The target is a hemerythrin-like domain-containing protein from Flavihumibacter: MQRAEALQPLSRQHKAALMTCLLVRKGVSRQAPIATIVDFIRKSWEQDIAPHMAAEENVLLPLLNSHPKGKAFAATILRDHDLIRTSITHLPMDGTNYRLLGDIADMLEQHIRYEERIVFQEMQAFIPADTLNKLHITESSTAPVCNTYPVHFWE

The starting binder is a nanobody, numbered sequentially along its chain: QVQLQESGGGLVQAGGSLRLSCAVSGSIYRILYMGWYRQAPGKQREFVASIIGGNLINYRDSVKGRFTISRDNAKNTVYLQMNSLKPEDTAVYYCNAEVKQNPTTSTSYDYWGQGTQVTVSS

Predicted complex (target, then binder):
């Protein structure tokens, strides 16, 4: 099933976020300096991930909640968002470890794949195309942090 | 509207143990984060331990293996079991929680307790 045009902006943002997850896991595997990986995650959160989650929460979740089949999807998405947001915003300056960083990357990747493979596929089937086409997702003109971060700790 | 109350501090000899408790009360839908911080006189507040969601646990390196964080969701309470205490563990210990009050929004707030004194004598 092709991605509905109205959802394509979110899918593009998901591709960038998956790259972010990959780079974090590479940094963990190579035992790159933890402070650098944390800085990368925080910048990715502020510029890319937090606005993406806000767009989903403000635009996508109300649509899902308006359909009986969408309510469980909306609840799961918000629960995942709460966990990811809390994990990133409470990263300690001292005491962060590689396991925590890897867990954050895994949670974010699993969440993105849930949205792409399950939620977007299902909602395209039970939400009329005319209703989907009323979604308006604003995209940033700024390149994602995974493309611009100056310290290539993953190499 | 949300309040955190620490208890369990006190004076203990080096090598001893204490168990801190932090009860969260008020208008609570879900507690997203619970953590312990400490502040010695003249020093900045520092992270000690945290639990995120149900099972993401982290410790400051200097307490790892000696301190154990846990939570009781039914009581909205977080615990810090402190074993093998050292004089350098002497500080005021603060509880911190991020609390979500409404199930349908992303809005949450951080709250702090008033602190409990832990003094470890040599």

All structures and binding effects here are computed, not measured.

## Variant 1: L32V/D110V

The modeled complex suggests that L32V/D110V loosens binding relative to the starting design, which remains the current lead. L32 in CDR1 rests against target D82 and T86, whereas the shorter valine only grazes T86. In CDR3, D110V gives up a faint contact with target H90. The binder's unchanged E98 also loses its hydrogen bond to target T86, so a poorer grip around that threonine may be the cause.

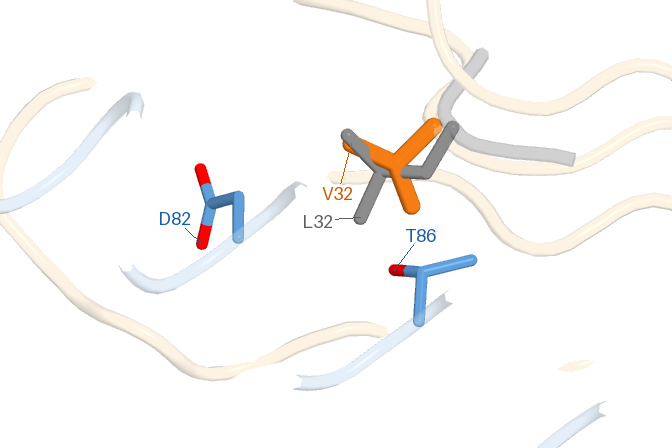
L32V beside target D82 and T86, with the old side chain gray, the new one orange and target residues blue. These views use one predicted model apiece and draw its polar contacts as dashes; some don't hold up in repeat predictions, and the text doesn't count them.

## Variant 2: N96P/T104I

By the model's reckoning, N96P/T104I is a far weaker binder than the current lead. Binder N96 and T104 only brush target H90 and L78, respectively, yet the variant cannot be placed reliably on the target. Such light contacts don't explain the loss. Proline might distort the base of CDR3, but its effect isn't isolated.

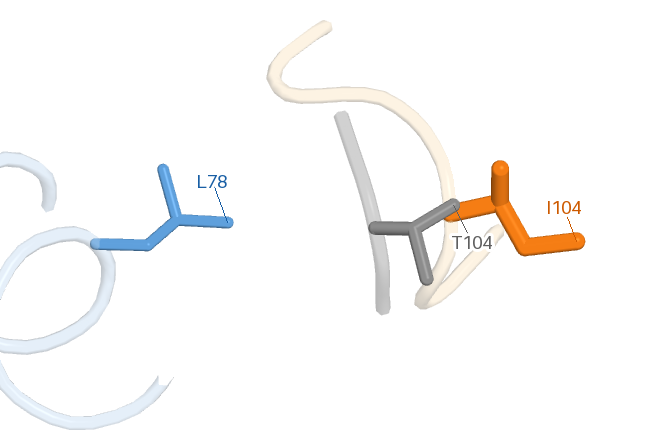
T104I near target L78, overlaid on the earlier design's pose.

## Variant 3: I52K/L56V

I52K/L56V is predicted to reduce affinity sharply compared with the current lead. In CDR2, I52 lies against target T86 and S87, and L56 against target D103 and M107. The variant has no dependable binding mode. Putting a charge in a packed position while shortening a nearby hydrophobic side chain plausibly spoils the fit against these helices.

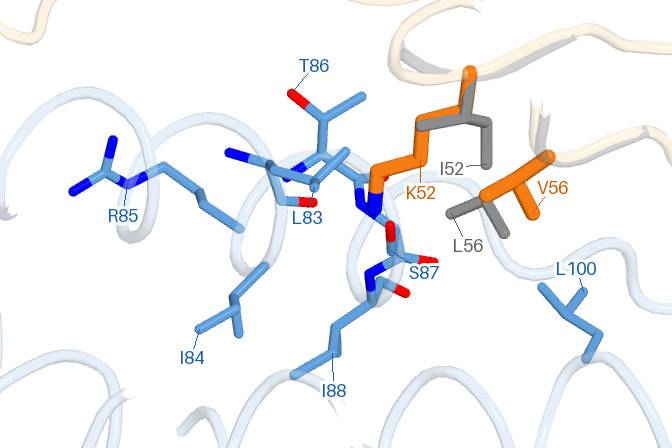
I52K/L56V overlaid on the earlier design's pose, near target L83, T86, S87 and L100.

## Variant 4: G53N/E98D/T107E

Predicted affinity after G53N/E98D/T107E stands far above that of the starting design, and this variant becomes the current lead. In CDR2, N53 settles against target L83, which glycine hardly reaches. In CDR3, E98 hydrogen-bonds to target T86 and H90; the shorter D98 keeps the T86 bond and leans against H90 instead. Binder position 107 has no stable target contact before or after.

The gain comes even though binder Y33 and I52 lose their packing against target T86. Covering L83 is an attractive explanation, but the three replacements arrive together.

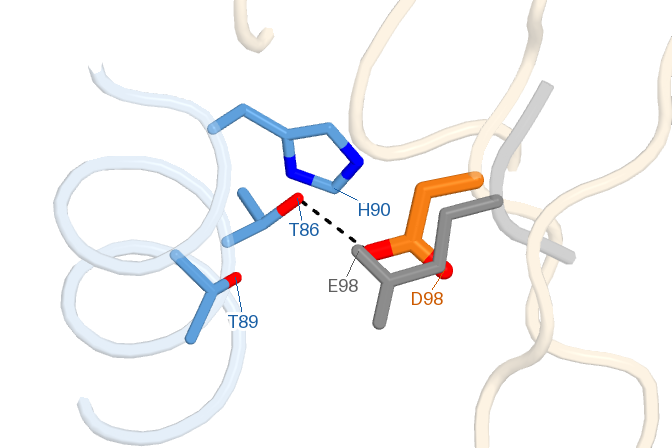
E98D with target T86, T89 and H90.

## Variant 5: Y33F/N53S/S106Y

The sequence containing Y33F/N53S/S106Y is expected to bind much more loosely than the current lead. Binder F33 keeps the tyrosine's contact with target H90 and adds T86, while binder R60 gains packing against target D94. However, S53 scarcely reaches target L83, and Y106 trades the serine's hydrogen bond to target E57 for packing against E57 and R85. The added contacts apparently cannot make up for those lost.

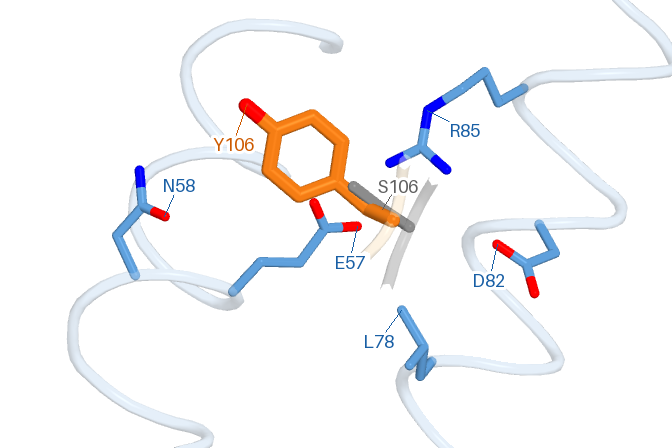
S106Y among target E57, L78, D82 and R85.

## Variant 6: L32V/I52V/L56Q

Modeling suggests that L32V/I52V/L56Q greatly loosens binding versus the current lead. Beforehand, binder L32 meets target D82 and T86, I52 meets target S87, and L56 meets target D103 and M107. Afterward, no trustworthy complex emerges. Shortening two aliphatic side chains and making a third polar probably removes too much nonpolar surface.

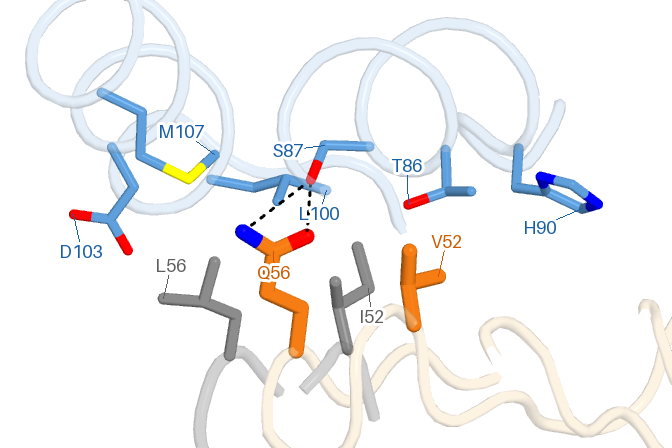
I52V and L56Q with target T86, S87, D103 and M107.

## Variant 7: N53G/D110L

The model rates N53G/D110L a much weaker binder than the current lead. Returning to glycine leaves target L83 almost untouched. Binder D110 hydrogen-bonds to target H90 in the lead, which a leucine side chain cannot do.

The interface also drifts toward its starting arrangement: binder Y33 and I52 regain target T86, although D98 switches its hydrogen bond from target T86 to H90. This supports a role for the amide side chain at position 53, but the loss of D110 could matter as much.

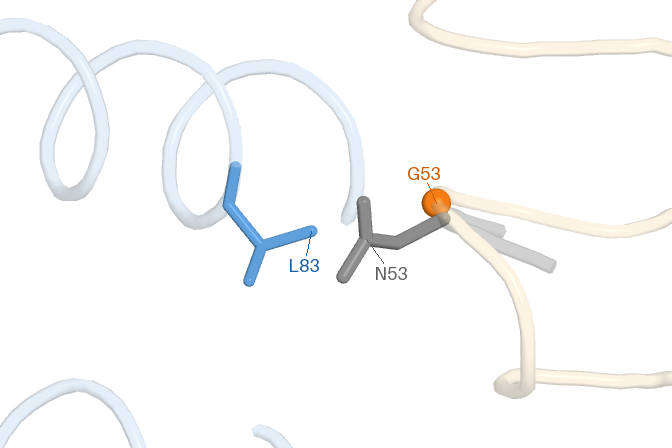
N53G next to target L83.

## Variant 8: L56N/N58F

Compared with the current lead, L56N/N58F is predicted to cut affinity severely. Binder N58 hydrogen-bonds to a target loop, at N97 and the backbone of G95, and sits against target L100. Phenylalanine cannot make those bonds, and L56N puts a polar group where leucine meets target D103 and M107. Either could explain why the variant has no convincing docked arrangement.

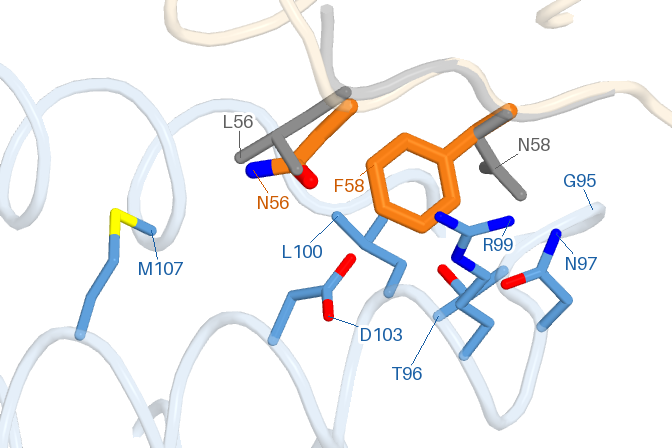
L56N/N58F superimposed on the earlier design's pose, with target G95, N97, L100, D103 and M107.

## Variant 9: Y33Q/D98H/T105L

Computed affinity after Y33Q/D98H/T105L falls far below that of the current lead. Binder Y33 and D98 both lie against target H90, with D98 also bonding to target T86, while binder T105 only skims target L78. The variant's placement is too uncertain to read new contacts. Removing both an aromatic ring and a carboxylate from around H90 is a likely cause.

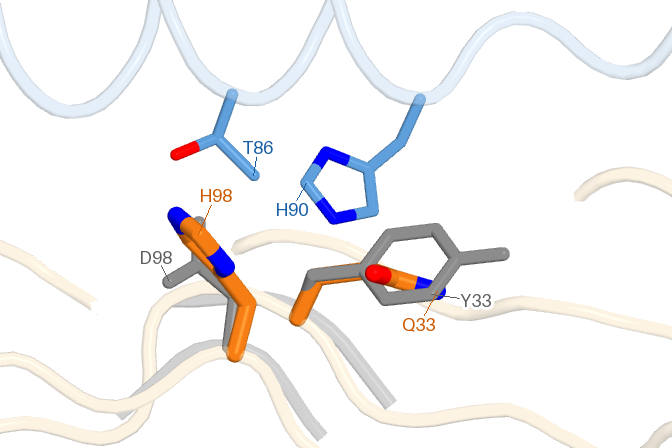
Y33Q and D98H beside target T86 and H90.

## Variant 10: I52P/N96L

With I52P/N96L, the nanobody is expected to bind far more loosely than the current lead. Binder I52 sits against target S87, whereas proline makes only glancing contact with S87 and L83. Binder position 96 stays at the fringe of target H90, and D110 gains packing against that histidine. Lost packing at position 52, perhaps with backbone strain from proline, is a reasonable reading.

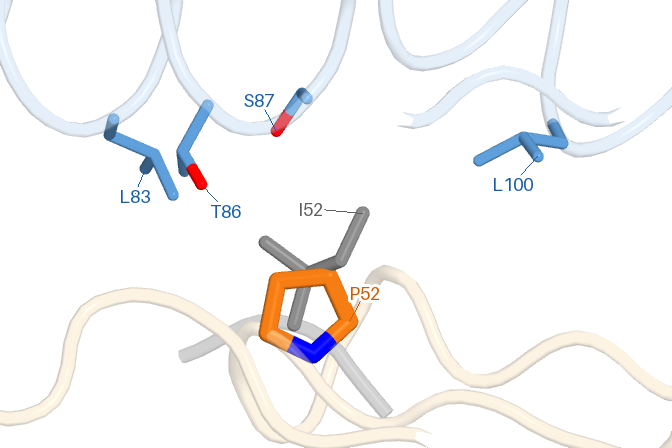
I52P with target L83, T86, S87 and L100.

## Variant 11: I52A/T105L

The modeling indicates that I52A/T105L loosens binding greatly relative to the current lead. Alanine removes most of the side chain that meets target S87, while binder T105 has only a marginal contact with target L78 to lose. No reliable complex results. I52A is the more obvious suspect, although T105L also appears in variant 9 and cannot be cleared.

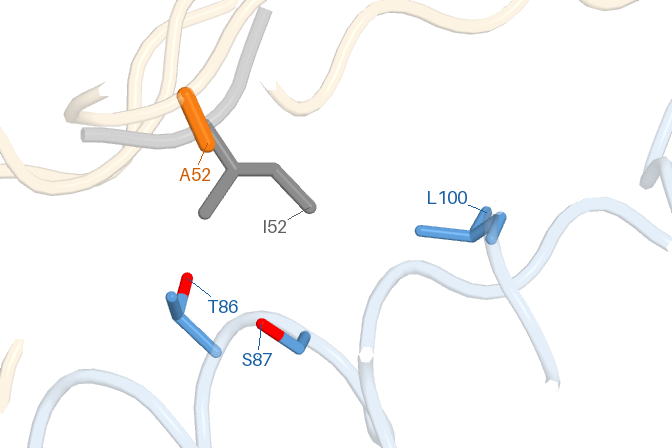
I52A near target T86, S87 and L100, overlaid on the earlier design's pose.

## Variant 12: N53Q/T104V

By the model's estimate, N53Q/T104V is a stronger binder than the current lead, and it takes over that role. Binder Q53 rests against target L83 as asparagine does, and V104 brushes target L78 as threonine does, so these contacts don't explain the gain. Glutamine's extra methylene and valine's nonpolar tip might each suit a neighboring leucine better.

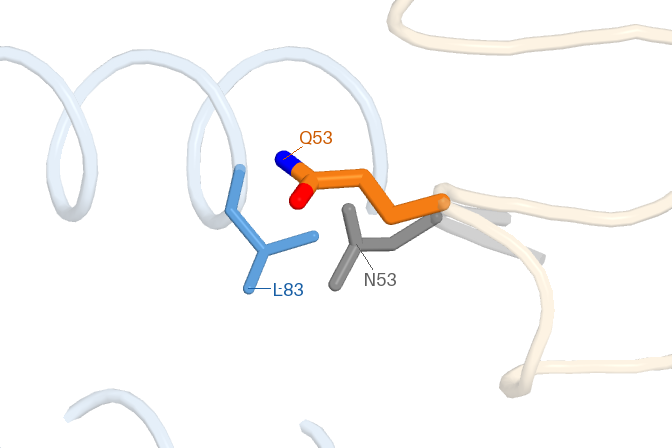
N53Q next to target L83.

## Variant 13: R30M/L32K

R30M/L32K is predicted to lower affinity steeply compared with the new lead. Binder R30 sits near target R79, so methionine should relieve a repulsion, and K32 could in principle pair with target D82. Yet the model cannot settle on a bound arrangement. The leucine's fit against target D82 and T86 may be worth more than the apparent improvement in charge.

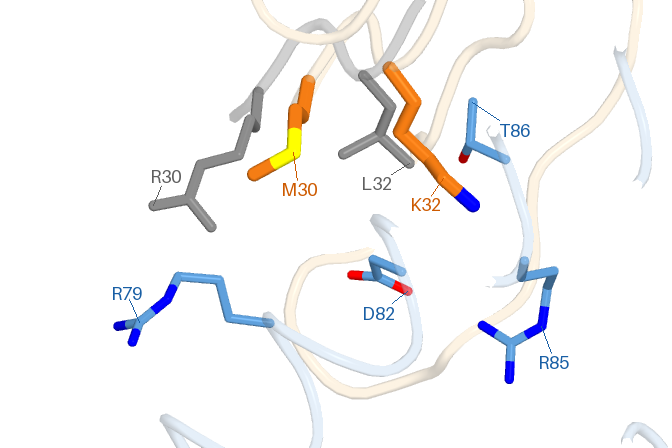
R30M/L32K with target R79, D82, R85 and T86.

## Variant 14: L56V/N58D/S106F

Modeled affinity after L56V/N58D/S106F sits far below that of the current lead. L56V shortens the side chain touching target D103. N58D removes the amide's hydrogen-bond donor beside target G95 and N97, and S106F removes the hydroxyl that bonds to target E57. The variant has no credible placement, and any of these losses could contribute.

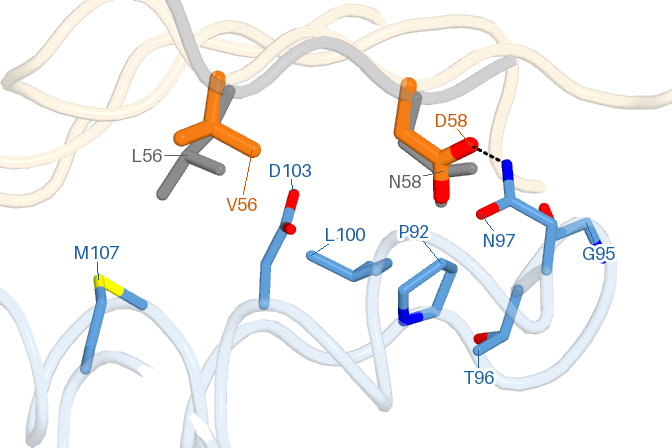
L56V and N58D with target G95, N97, L100 and D103.

## Variant 15: L32G/T105H/S106G

The sequence containing L32G/T105H/S106G is computed to bind much more loosely than the current lead. The glycines remove the side chains that meet target D82 and T86 and bond to target E57, while T105H alters a slight contact with target L78. Where this variant would sit is unclear. Lost contacts and more flexible loops are both plausible causes.

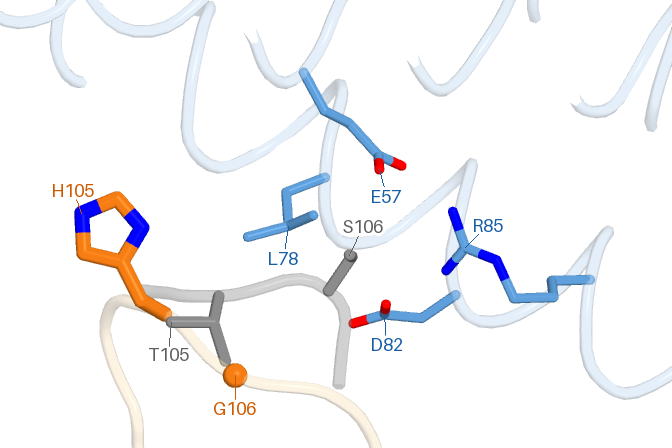
T105H and S106G superimposed on the earlier design's pose, near target E57, L78, D82 and R85.

## Variant 16: I52F/N58G/P103E

The model suggests that I52F/N58G/P103E loosens binding drastically versus the current lead. I52F puts a bulky ring where isoleucine meets target S87, and N58G deletes the side chain engaging target G95, N97 and L100. Binder P103 hardly contacts target L78 but may help shape CDR3. No well-defined complex emerges, and the effects cannot be separated.

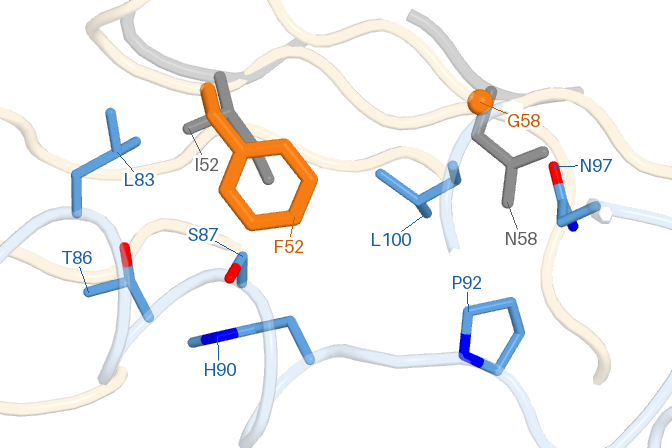
I52F and N58G overlaid on the earlier design's pose, with target T86, S87, N97 and L100.

## Variant 17: D98S/V104F

In the model's judgment, D98S/V104F is a far weaker binder than the current lead. Binder D98 bonds to target T86 and lies against H90, whereas serine offers only a hydrogen bond to H90. F104, like valine, just grazes target L78. Binder N58 also loses its packing against target L100, while R60 gains some against target D94. As in variants 1 and 7, the drop accompanies loss of the bond to T86, which suggests that this bond matters.

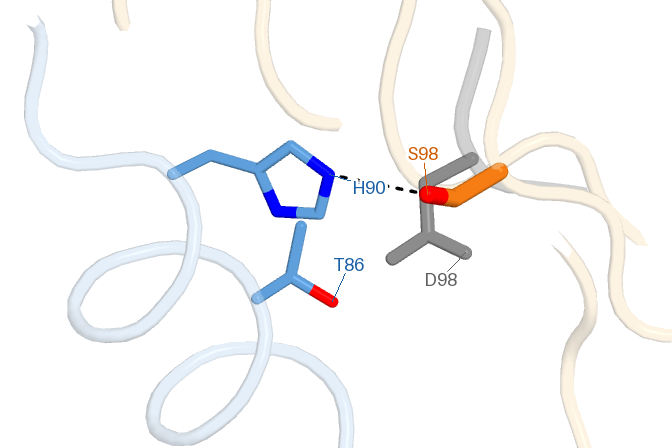
D98S beside target T86 and H90.

## What the predictions favor

The best design overall is variant 12, which carries G53Q/E98D/T104V/T107E relative to the start: QVQLQESGGGLVQAGGSLRLSCAVSGSIYRILYMGWYRQAPGKQREFVASIIQGNLINYRDSVKGRFTISRDNAKNTVYLQMNSLKPEDTAVYYCNADVKQNPVTSESYDYWGQGTQVTVSS

It is predicted to bind far better than the starting nanobody, and its interface is modeled with confidence.

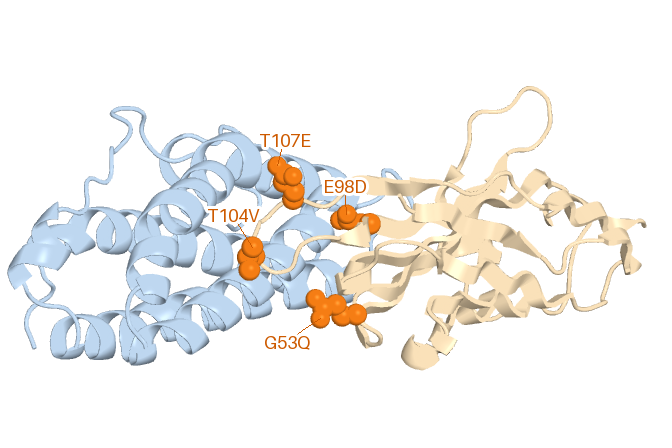
The final complex, with the target pale blue, the binder pale orange and side chains that differ from the start as orange spheres.

Every variant combines replacements, so preferences at single positions are inferences. Along the target helix running through D82 to H90, the predictions favor full-sized aliphatic side chains at binder L32 and I52, and a residue at position 53 long enough to cover target L83, such as glutamine or asparagine. They also favor a carboxylate at binder position 98 that bonds to target T86, with binder Y33 and D110 engaging target H90.

Around that core, the favored binder keeps leucine at 56 against target D103, the N58 amide for target G95 and N97, and the small S106 hydroxyl for target E57. Binder F47 meets target P92, and binder R60 and K100 form salt bridges with target D94 and D82, respectively, though no variant tests these positions.

The predictions disfavor combinations that shrink or charge binder L32 or I52, shorten L56 or make it polar, introduce proline at 52 or 96, or trade established hydrogen bonds for bulk.